# Fitting an antibody to an XRE family regulator

How does an antibody grip a surface where small hydroxyls, amides and charges sit among greasy side chains? Each polar group it covers gives up water and needs a new partner, while the nonpolar parts need a close fit. Our target, an XRE family transcriptional regulator from Bacillota, poses this problem.

Target sequence: MTKETIAEKLLKLRSKKPRYEVAKEVGISLSALQMYENGQRIPRDDIKVRIANYYKVSVEAIFFDTKPHESCGSNEERRKTS

Starting antibody Fv: VH: QVQLQESGPGLVAPSQSLSITCTVSGFSLTDYDVNWVRQPPGKGLEWLGMIADDGDTGYNSALKSRLSISKDNSKSQVFLKMNSLHTDDTARYYCARAFKDSMDYWGQGTTLTVSS VL: DIVLTQSPASLSASVGETVTITCRASGNVGYELAWYQQKQGKSPQLLVYYASYLLDGVPSRFSGSGSGTQYSLKINSLQPDDFGSYYCQHIFRLPYTFGGGTKLEIK

This is the structural model for those sequences.
């Protein structure tokens, strides 16, 4: 996945939300989020997870070229532990 | 209380280098970005560059080859350096904190005059 | 680089009038646009952030609007304290840029 494709997805997800509010909730600086959204920088793996969790989407949906994984489903909802 | 204060040499000869220090208080440089802005006499505001909380920098495209921004988090200081000065660099130089998609606190600025 | 074009460059108005200053961006800056007031001899002061949010303590006669590439700052019921220069600025992406400024003079 290119920096530009990631940036486009992040801008679309943020839509009309203020950048400073999203940065605060994700726990990153305003300039860091700006760099991700403008294709200047790719987040580290821990930040990728926080961003995906904030938007309630998978990490793969934003940061990787993936096939839809609907056939696999969400591990959290399908996992029956003990 | 959030405060920023610039200090610099005041007068510098052409072709020399500029060094200005921004000393901040009331916030940590590890939590906020700091921007540099200048204003020539009687003219508008010109963004020079920024240093992010994590130390990444961005610069004005026309000035990039002459600018360097660095910081010392433990001293609460941000440094602006500019090489190869000429008289068009005469301006008031400000540092400002970035917050909420804007620059909410500004220093008083320091004047640089570039003259023979 | 995104160029911000402010209009008018200067404006004379009387106390009590309503004025509107515009800022046009050469590319989309979304809502990441701010307005600053600068009185002669002073540092700029933030008025509006995120295109339309008024900074706490700024009089409610100021309002910002717009998105994308077209933005406005409106000052209702102009007061003597409102004269000075006004700048728009984006932080949508690096490099950041300011508009050229609008000088507001009281008639």
């Amino acid at each position: 996945m290119t920096k530009e494709t990631i940036a486009e997805k992040l801008l679309k997800l943020r839509s009309k939300k203020p950048r400073y509010e999203v940065a605060k909730e994700v726990g990153i600086s305003l300039s860091a989020l700006q760099m991700y959204e403008n294709g200047q920088r790719i987040p580290r793996d821990d930040i990728k997870v926080r961003i995906a969790n904030y938007y309630k989407v998978s990490v793969e949906a934003i940061f990787f070229d993936t096939k839809p994984h609907e056939s696999c489903g969400s591990n959290e909802e399908r996992r029956k532990t003990s | 209380q959030v405060q920023l204060q610039e200090s610099g040499p005041g007068l510098v000869a052409p072709s020399q280098s500029l060094s200005i220090t921004c000393t901040v208080s009331g916030f940590s440089l590890t939590d906020y970005d700091v921007n540099w802005v200048r204003q020539p006499p009687g003219k508008g505001l010109e963004w020079l560059g920024m240093i992010a909380d994590d130390g990444d920098t961005g610069y004005n495209s026309a000035l990039k080859s002459r600018l360097s921004i660095s910081k010392d988090n433990s001293k609460s200081q941000v440094f602006l350096k500019m090489n190869s000065l000429h008289t068009d660099d005469t301006a008031r130089y400000y540092c400002a904190r970035a917050f909420k998609d804007s620059m909410d606190y500004w220093g008083q600025g320091t004047t640089l005059t570039v003259s023979s | 680089d995104i160029v911000l074009t402010q209009s008018p460059a200067s404006l004379s108005a009387s106390v009590g009038e309503t004025v509107t200053i515009t800022c046009r961006a050469s590319g989309n800056v979304g809502y990441e646009l701010a307005w600053y007031q600068q009185k002669q001899g002073k540092s700029p002061q933030l008025l509006v952030y995120y295109a339309s949010y008024l900074l706490d303590g700024v009089p409610s006669r100021f309002s910002g609007s717009g998105s994308g590439t077209q933005y406005s700052l409106k000052i209702n019921s102009l007061q003597p304290d409102d004269f000075g220069s006004y700048y728009c600025q984006h932080i949508f992406r690096l490099p950041y840029t300011f508009g050229g400024g609008t000088k507001l003079e009281i008639k």

Numbering is sequential along each chain. Every structure here is modelled, and every effect on binding is computed from those models, not measured. Each candidate is compared with its parent, the best design so far.

## The light-chain edge and heavy-chain loops

Q: Would you expect light-chain E32Q/Y49R/Y50R to loosen the antibody's hold?

A: Yes, it is predicted to loosen. The edits remove an acid and swap two rings for positive charges. Neither design settles into a reliable pose, so contacts cannot explain the result.

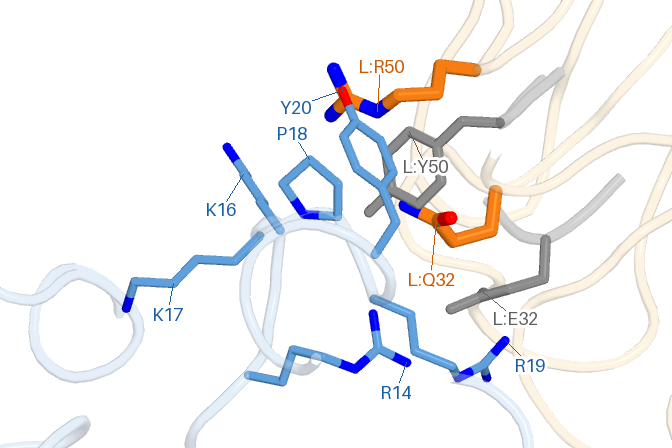
Light-chain Y50R/E32Q near target P18, R19 and Y20, with old side chains gray, new ones orange and target residues blue. Only one of the repeated predictions is pictured each time, with dashes for its possible hydrogen bonds; the discussion ignores those that don't recur across predictions.

Q: Would binding be better or worse after heavy-chain D33E/A52L and light-chain Y53R?

A: Far better, by prediction, and this becomes the parent. A defined pose appears. Heavy-chain E33 hydrogen-bonds to target S29 and S31, while heavy-chain L52 packs against target S31, A32 and M35. Light-chain R53 hydrogen-bonds to target Y20 and pairs with target E21. Longer side chains may supply missing reach, though no single edit can take the credit.

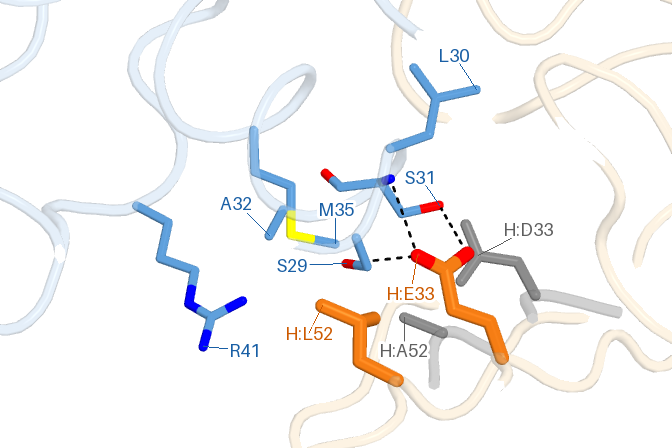
Heavy-chain D33E/A52L beside target S29, S31, A32 and M35.

Q: The heavy-chain D31S/K100Y candidate and its parent bind about equally: true or false?

A: False; the candidate is predicted to bind better, and both edits carry forward. Heavy-chain position 31, in CDR-H1, makes no lasting contact either way. Heavy-chain Y100 lies against target Y20 as the lysine did, and a ring may suit that aromatic neighbour better. The gain comes despite losing the salt bridge to target E21 and some contact between heavy-chain E33 and target S31.

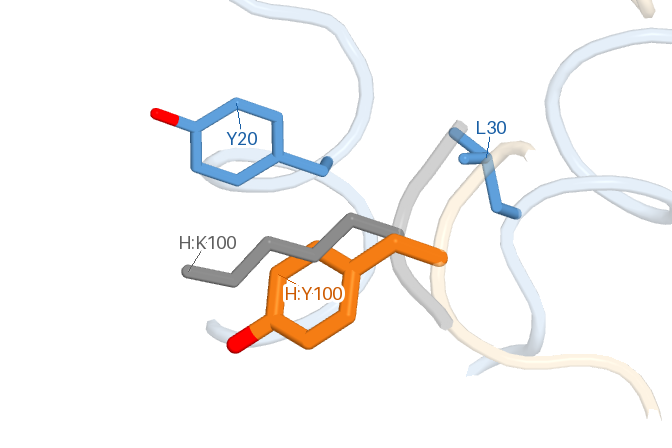
Heavy-chain K100Y beside target Y20 and L30.

## Around target L30, S31 and Q34

Q: Would you expect heavy-chain A98D/D101N, both in CDR-H3, to weaken the grip?

A: Yes, the predicted loss is large. Heavy-chain N101 packs against target L30 and hydrogen-bonds to target S31, where the aspartate only grazed L30. But heavy-chain D98 brings a charge close to target S31 without a bonding partner, and light-chain Y96 loses its bond to that serine. The unpaired acid may outweigh the new contacts.

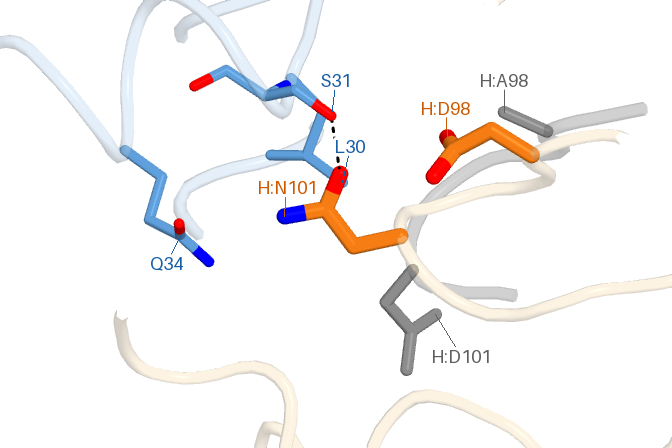
Heavy-chain A98D/D101N near target L30, S31 and Q34.

Q: Is binding better or worse with heavy-chain E33D/Y100S and light-chain Y96H?

A: Worse, the model suggests. Heavy-chain D33 and light-chain H96 keep their respective bonds to target S29 and Q34, but both lose target S31. Heavy-chain S100 merely brushes target Y20. The smaller side chains seem to fall short.

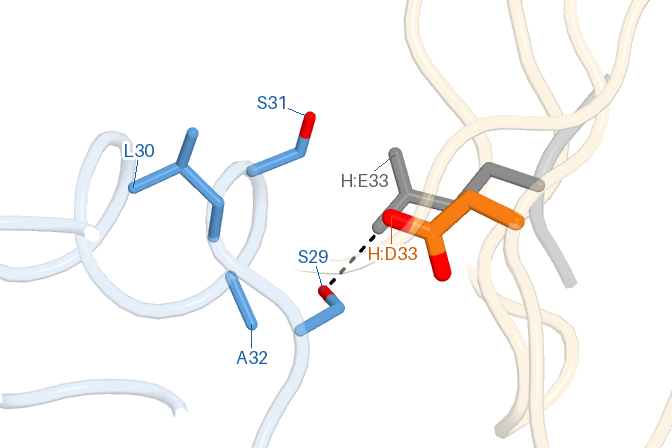
Heavy-chain E33D beside target S29 and S31.

Q: Heavy-chain A98D with light-chain L33F leaves binding about the same: true or false?

A: False; predicted binding is far worse, with no dependable pose. Neither original residue, in CDR-H3 or CDR-L1, holds the target, so added charge or bulk may disturb the loops themselves. A98D now appears in two large losses, though never alone.

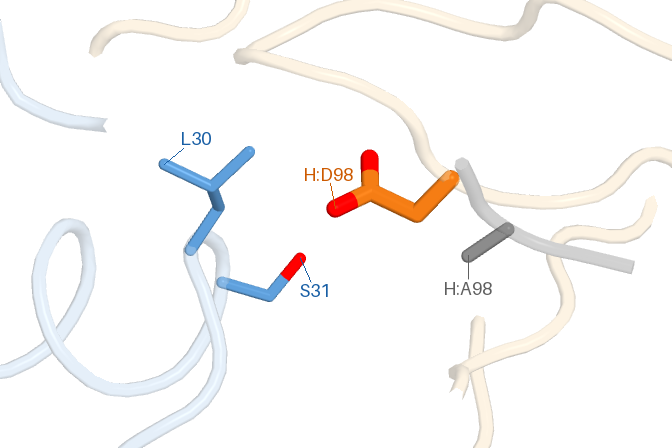
Heavy-chain A98D near target L30 and S31.

Q: Would you expect heavy-chain E33V and light-chain Y96F to loosen the hold?

A: Yes, sharply, in the prediction. Heavy-chain V33 touches target S31 and light-chain F96 touches target Q34, but neither side chain can hydrogen-bond. The old bonds to target S29, S31 and Q34 disappear. Covering polar groups without partnering them is probably costly.

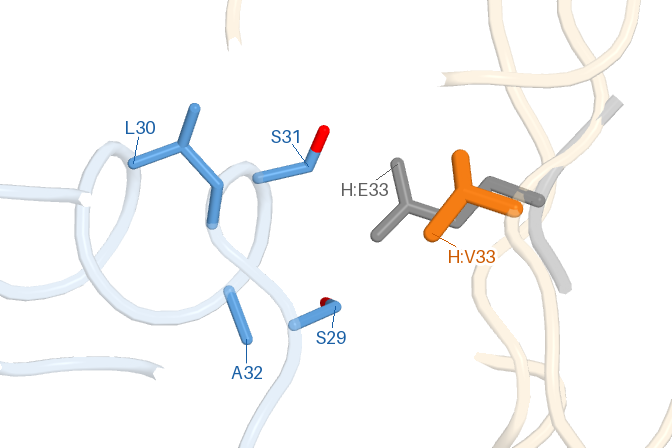
Heavy-chain E33V beside target S29 and S31.

## The flanks, from target R19 to R41

Q: Would the antibody bind better or worse after light-chain Y50F/L94F?

A: Far worse, as modelled, and the pose becomes uncertain. In the parent, light-chain Y50 rests on target P18 and Y20, and light-chain L94 on target M35 and Q40. Either the missing hydroxyl at 50 or the bulkier ring at 94 could be responsible.

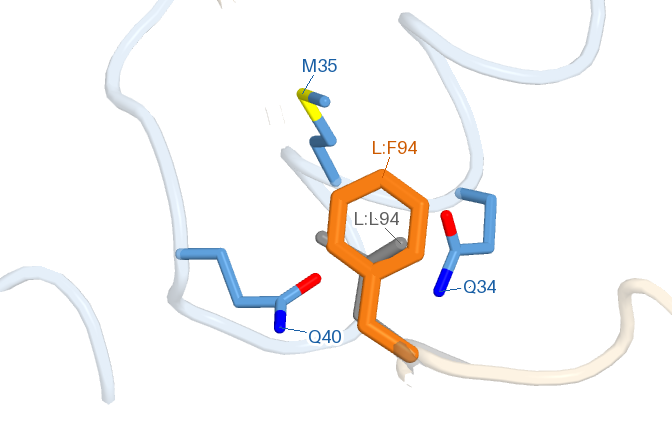
Light-chain L94F near target Q34, M35 and Q40.

Q: A candidate with heavy-chain E33D/D56T and light-chain E32L matches its parent: true or false?

A: False; it is expected to bind far worse. Heavy-chain T56 and light-chain L32 still touch target R41 and R19, respectively, but give up their salt bridges. Heavy-chain D33 again misses target S31. A new bridge from heavy-chain D54 to target R44 apparently cannot compensate.

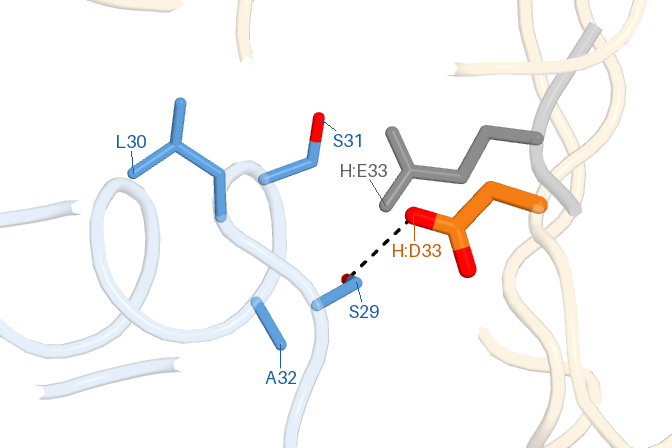
Heavy-chain E33D next to target S29, S31 and A32.

Q: Would you expect heavy-chain D54T/Y100V and light-chain L94K to weaken the hold?

A: Yes, greatly, by computation, and no trustworthy pose remains. The edits remove an acid paired with target R41, take the ring away from target Y20 and put a charge where leucine met target M35. Any of these could hurt.

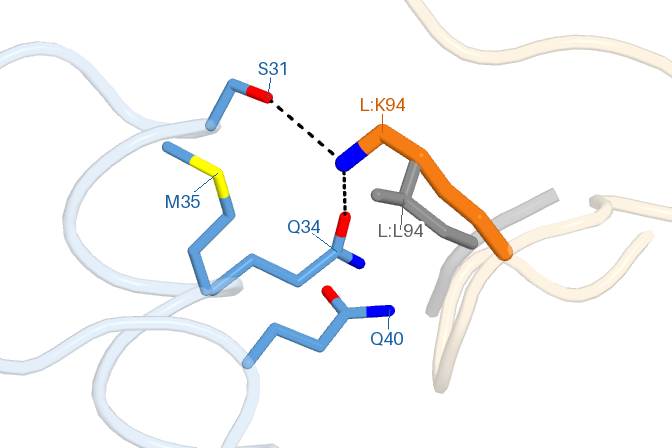
Light-chain L94K near target M35 and Q40.

## The CDR3 loops

Q: Is binding better or worse after heavy-chain D101N and light-chain I91V?

A: Better, the model predicts, and this is the new parent. Heavy-chain N101 packs on target L30 and hydrogen-bonds to target S31. Light-chain V91 gives up isoleucine's contact with target L30 and gains a backbone bond to target Q34. Some contacts fade, including the bond from heavy-chain E33 to target S29. A neutral amide plausibly suits a leucine neighbour better than an acid does. This also casts more suspicion on heavy-chain A98D, the earlier companion of D101N.

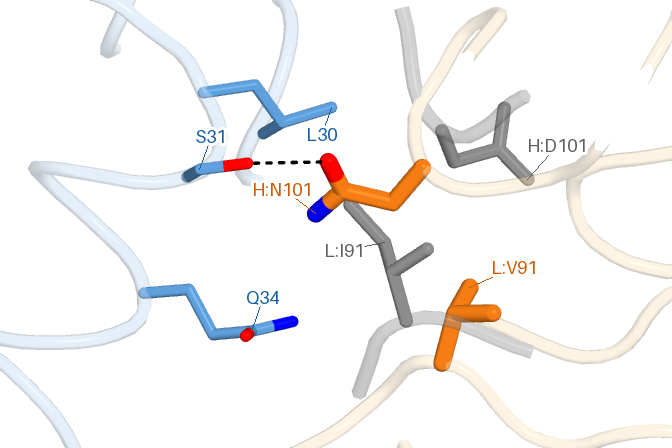
Light-chain I91V and heavy-chain D101N beside target L30, S31 and Q34.

## The CDR2 loops and light-chain contacts

Q: Heavy-chain L52D with light-chain Y50H binds about as well as the parent: true or false?

A: False; the prediction is far worse, without a credible pose. An acid replaces the leucine against target S31, and a smaller, more polar ring replaces the tyrosine against target P18 and Y20. Both edits probably sacrifice useful packing.

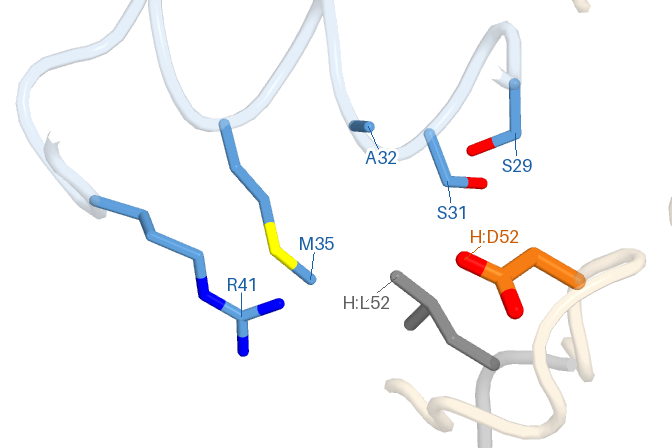
Heavy-chain L52D near target S31, A32 and M35.

Q: Would you expect heavy-chain D56E and light-chain Y50L to loosen the grip?

A: Yes, the modelled grip loosens. Heavy-chain E56 touches target R41 but loses the salt bridge, suggesting that length matters as well as charge. Light-chain L50 keeps target Y20 but loses target P18. Heavy-chain N101 also loses its bond to target S31, although heavy-chain E33 regains target S29.

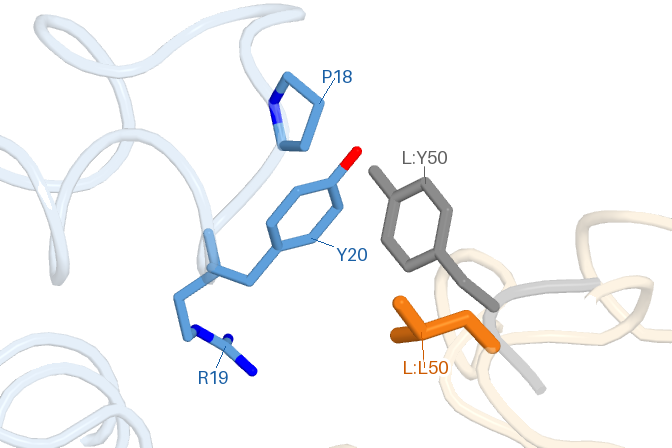
Light-chain Y50L beside target P18, R19 and Y20.

Q: Would binding be better or worse with heavy-chain L52A/D56E, both in CDR-H2?

A: Far worse, by prediction, with no settled pose. The parent packs leucine against target S31 and pairs aspartate with target R41. Alanine probably leaves a gap, while the longer acid may again be misplaced.

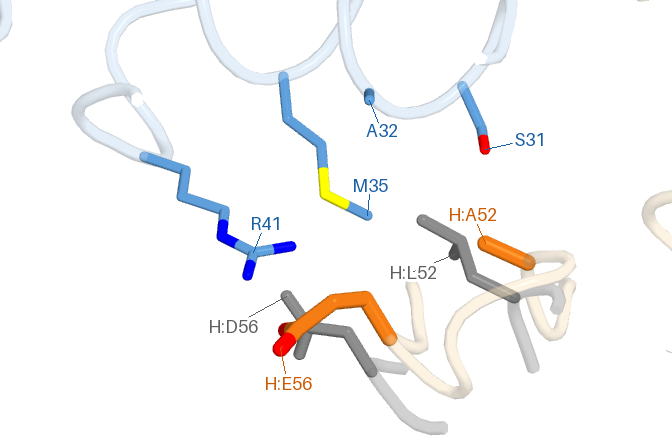
Heavy-chain L52A/D56E near target S31, M35 and R41.

Q: The light-chain E32D/V91H candidate and its parent bind about equally: true or false?

A: False; predicted binding is far worse. Light-chain D32 keeps the salt bridge to target R19 but loses its packing there. Light-chain H91 keeps the backbone bond to target Q34. Histidine may crowd the site, but these modest contact changes do not explain so large a drop.

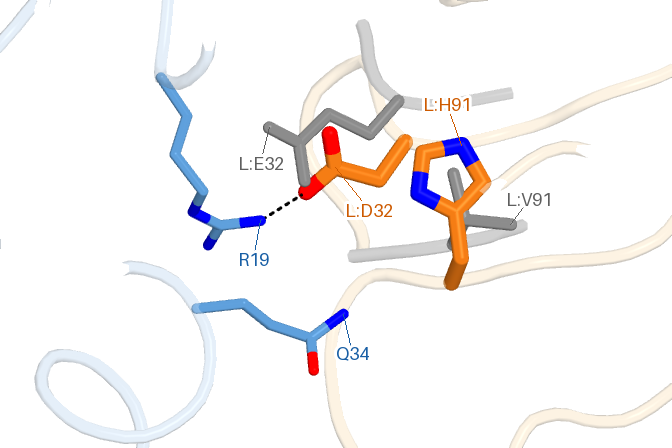
Light-chain E32D/V91H beside target R19 and Q34.

## What this target wants

The best design carries heavy-chain D31S/D33E/A52L/K100Y/D101N and light-chain Y53R/I91V. It is predicted to bind far better than the start, with moderate confidence in the modelled interface.

Final sequence: VH: QVQLQESGPGLVAPSQSLSITCTVSGFSLTSYEVNWVRQPPGKGLEWLGMILDDGDTGYNSALKSRLSISKDNSKSQVFLKMNSLHTDDTARYYCARAFYNSMDYWGQGTTLTVSS VL: DIVLTQSPASLSASVGETVTITCRASGNVGYELAWYQQKQGKSPQLLVYYASRLLDGVPSRFSGSGSGTQYSLKINSLQPDDFGSYYCQHVFRLPYTFGGGTKLEIK

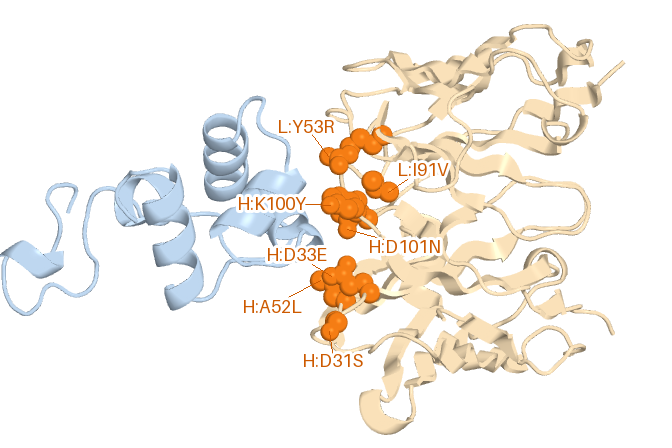
The final complex, with target pale blue, antibody pale orange and side chains that differ from the start shown as orange spheres.

Since edits always come in groups, each position's preference is an inference. At the polar centre, the predictions favor hydrogen-bond partners: heavy-chain E33 and N101 for target S31, and light-chain Y96 and the backbone of a compact V91 for target Q34. For the target's arginines they favor acids of the right length: light-chain E32 for R19, and heavy-chain D54 and D56 for R41.

For packing, they favor tyrosines at heavy-chain 100 and light-chain 50 against target Y20, to which light-chain R53 adds a hydrogen bond. Leucines suit heavy-chain 52, against target S31, and light-chain 94, against target M35. Light-chain F92 and R93 also contact target N38, but are untested.

The predictions argue against an acid at heavy-chain 98, shortening or neutralising the contacting acids at the positions above, stripping hydrogen-bonding groups from the centre, and trading the packing residues for smaller, bulkier or charged ones.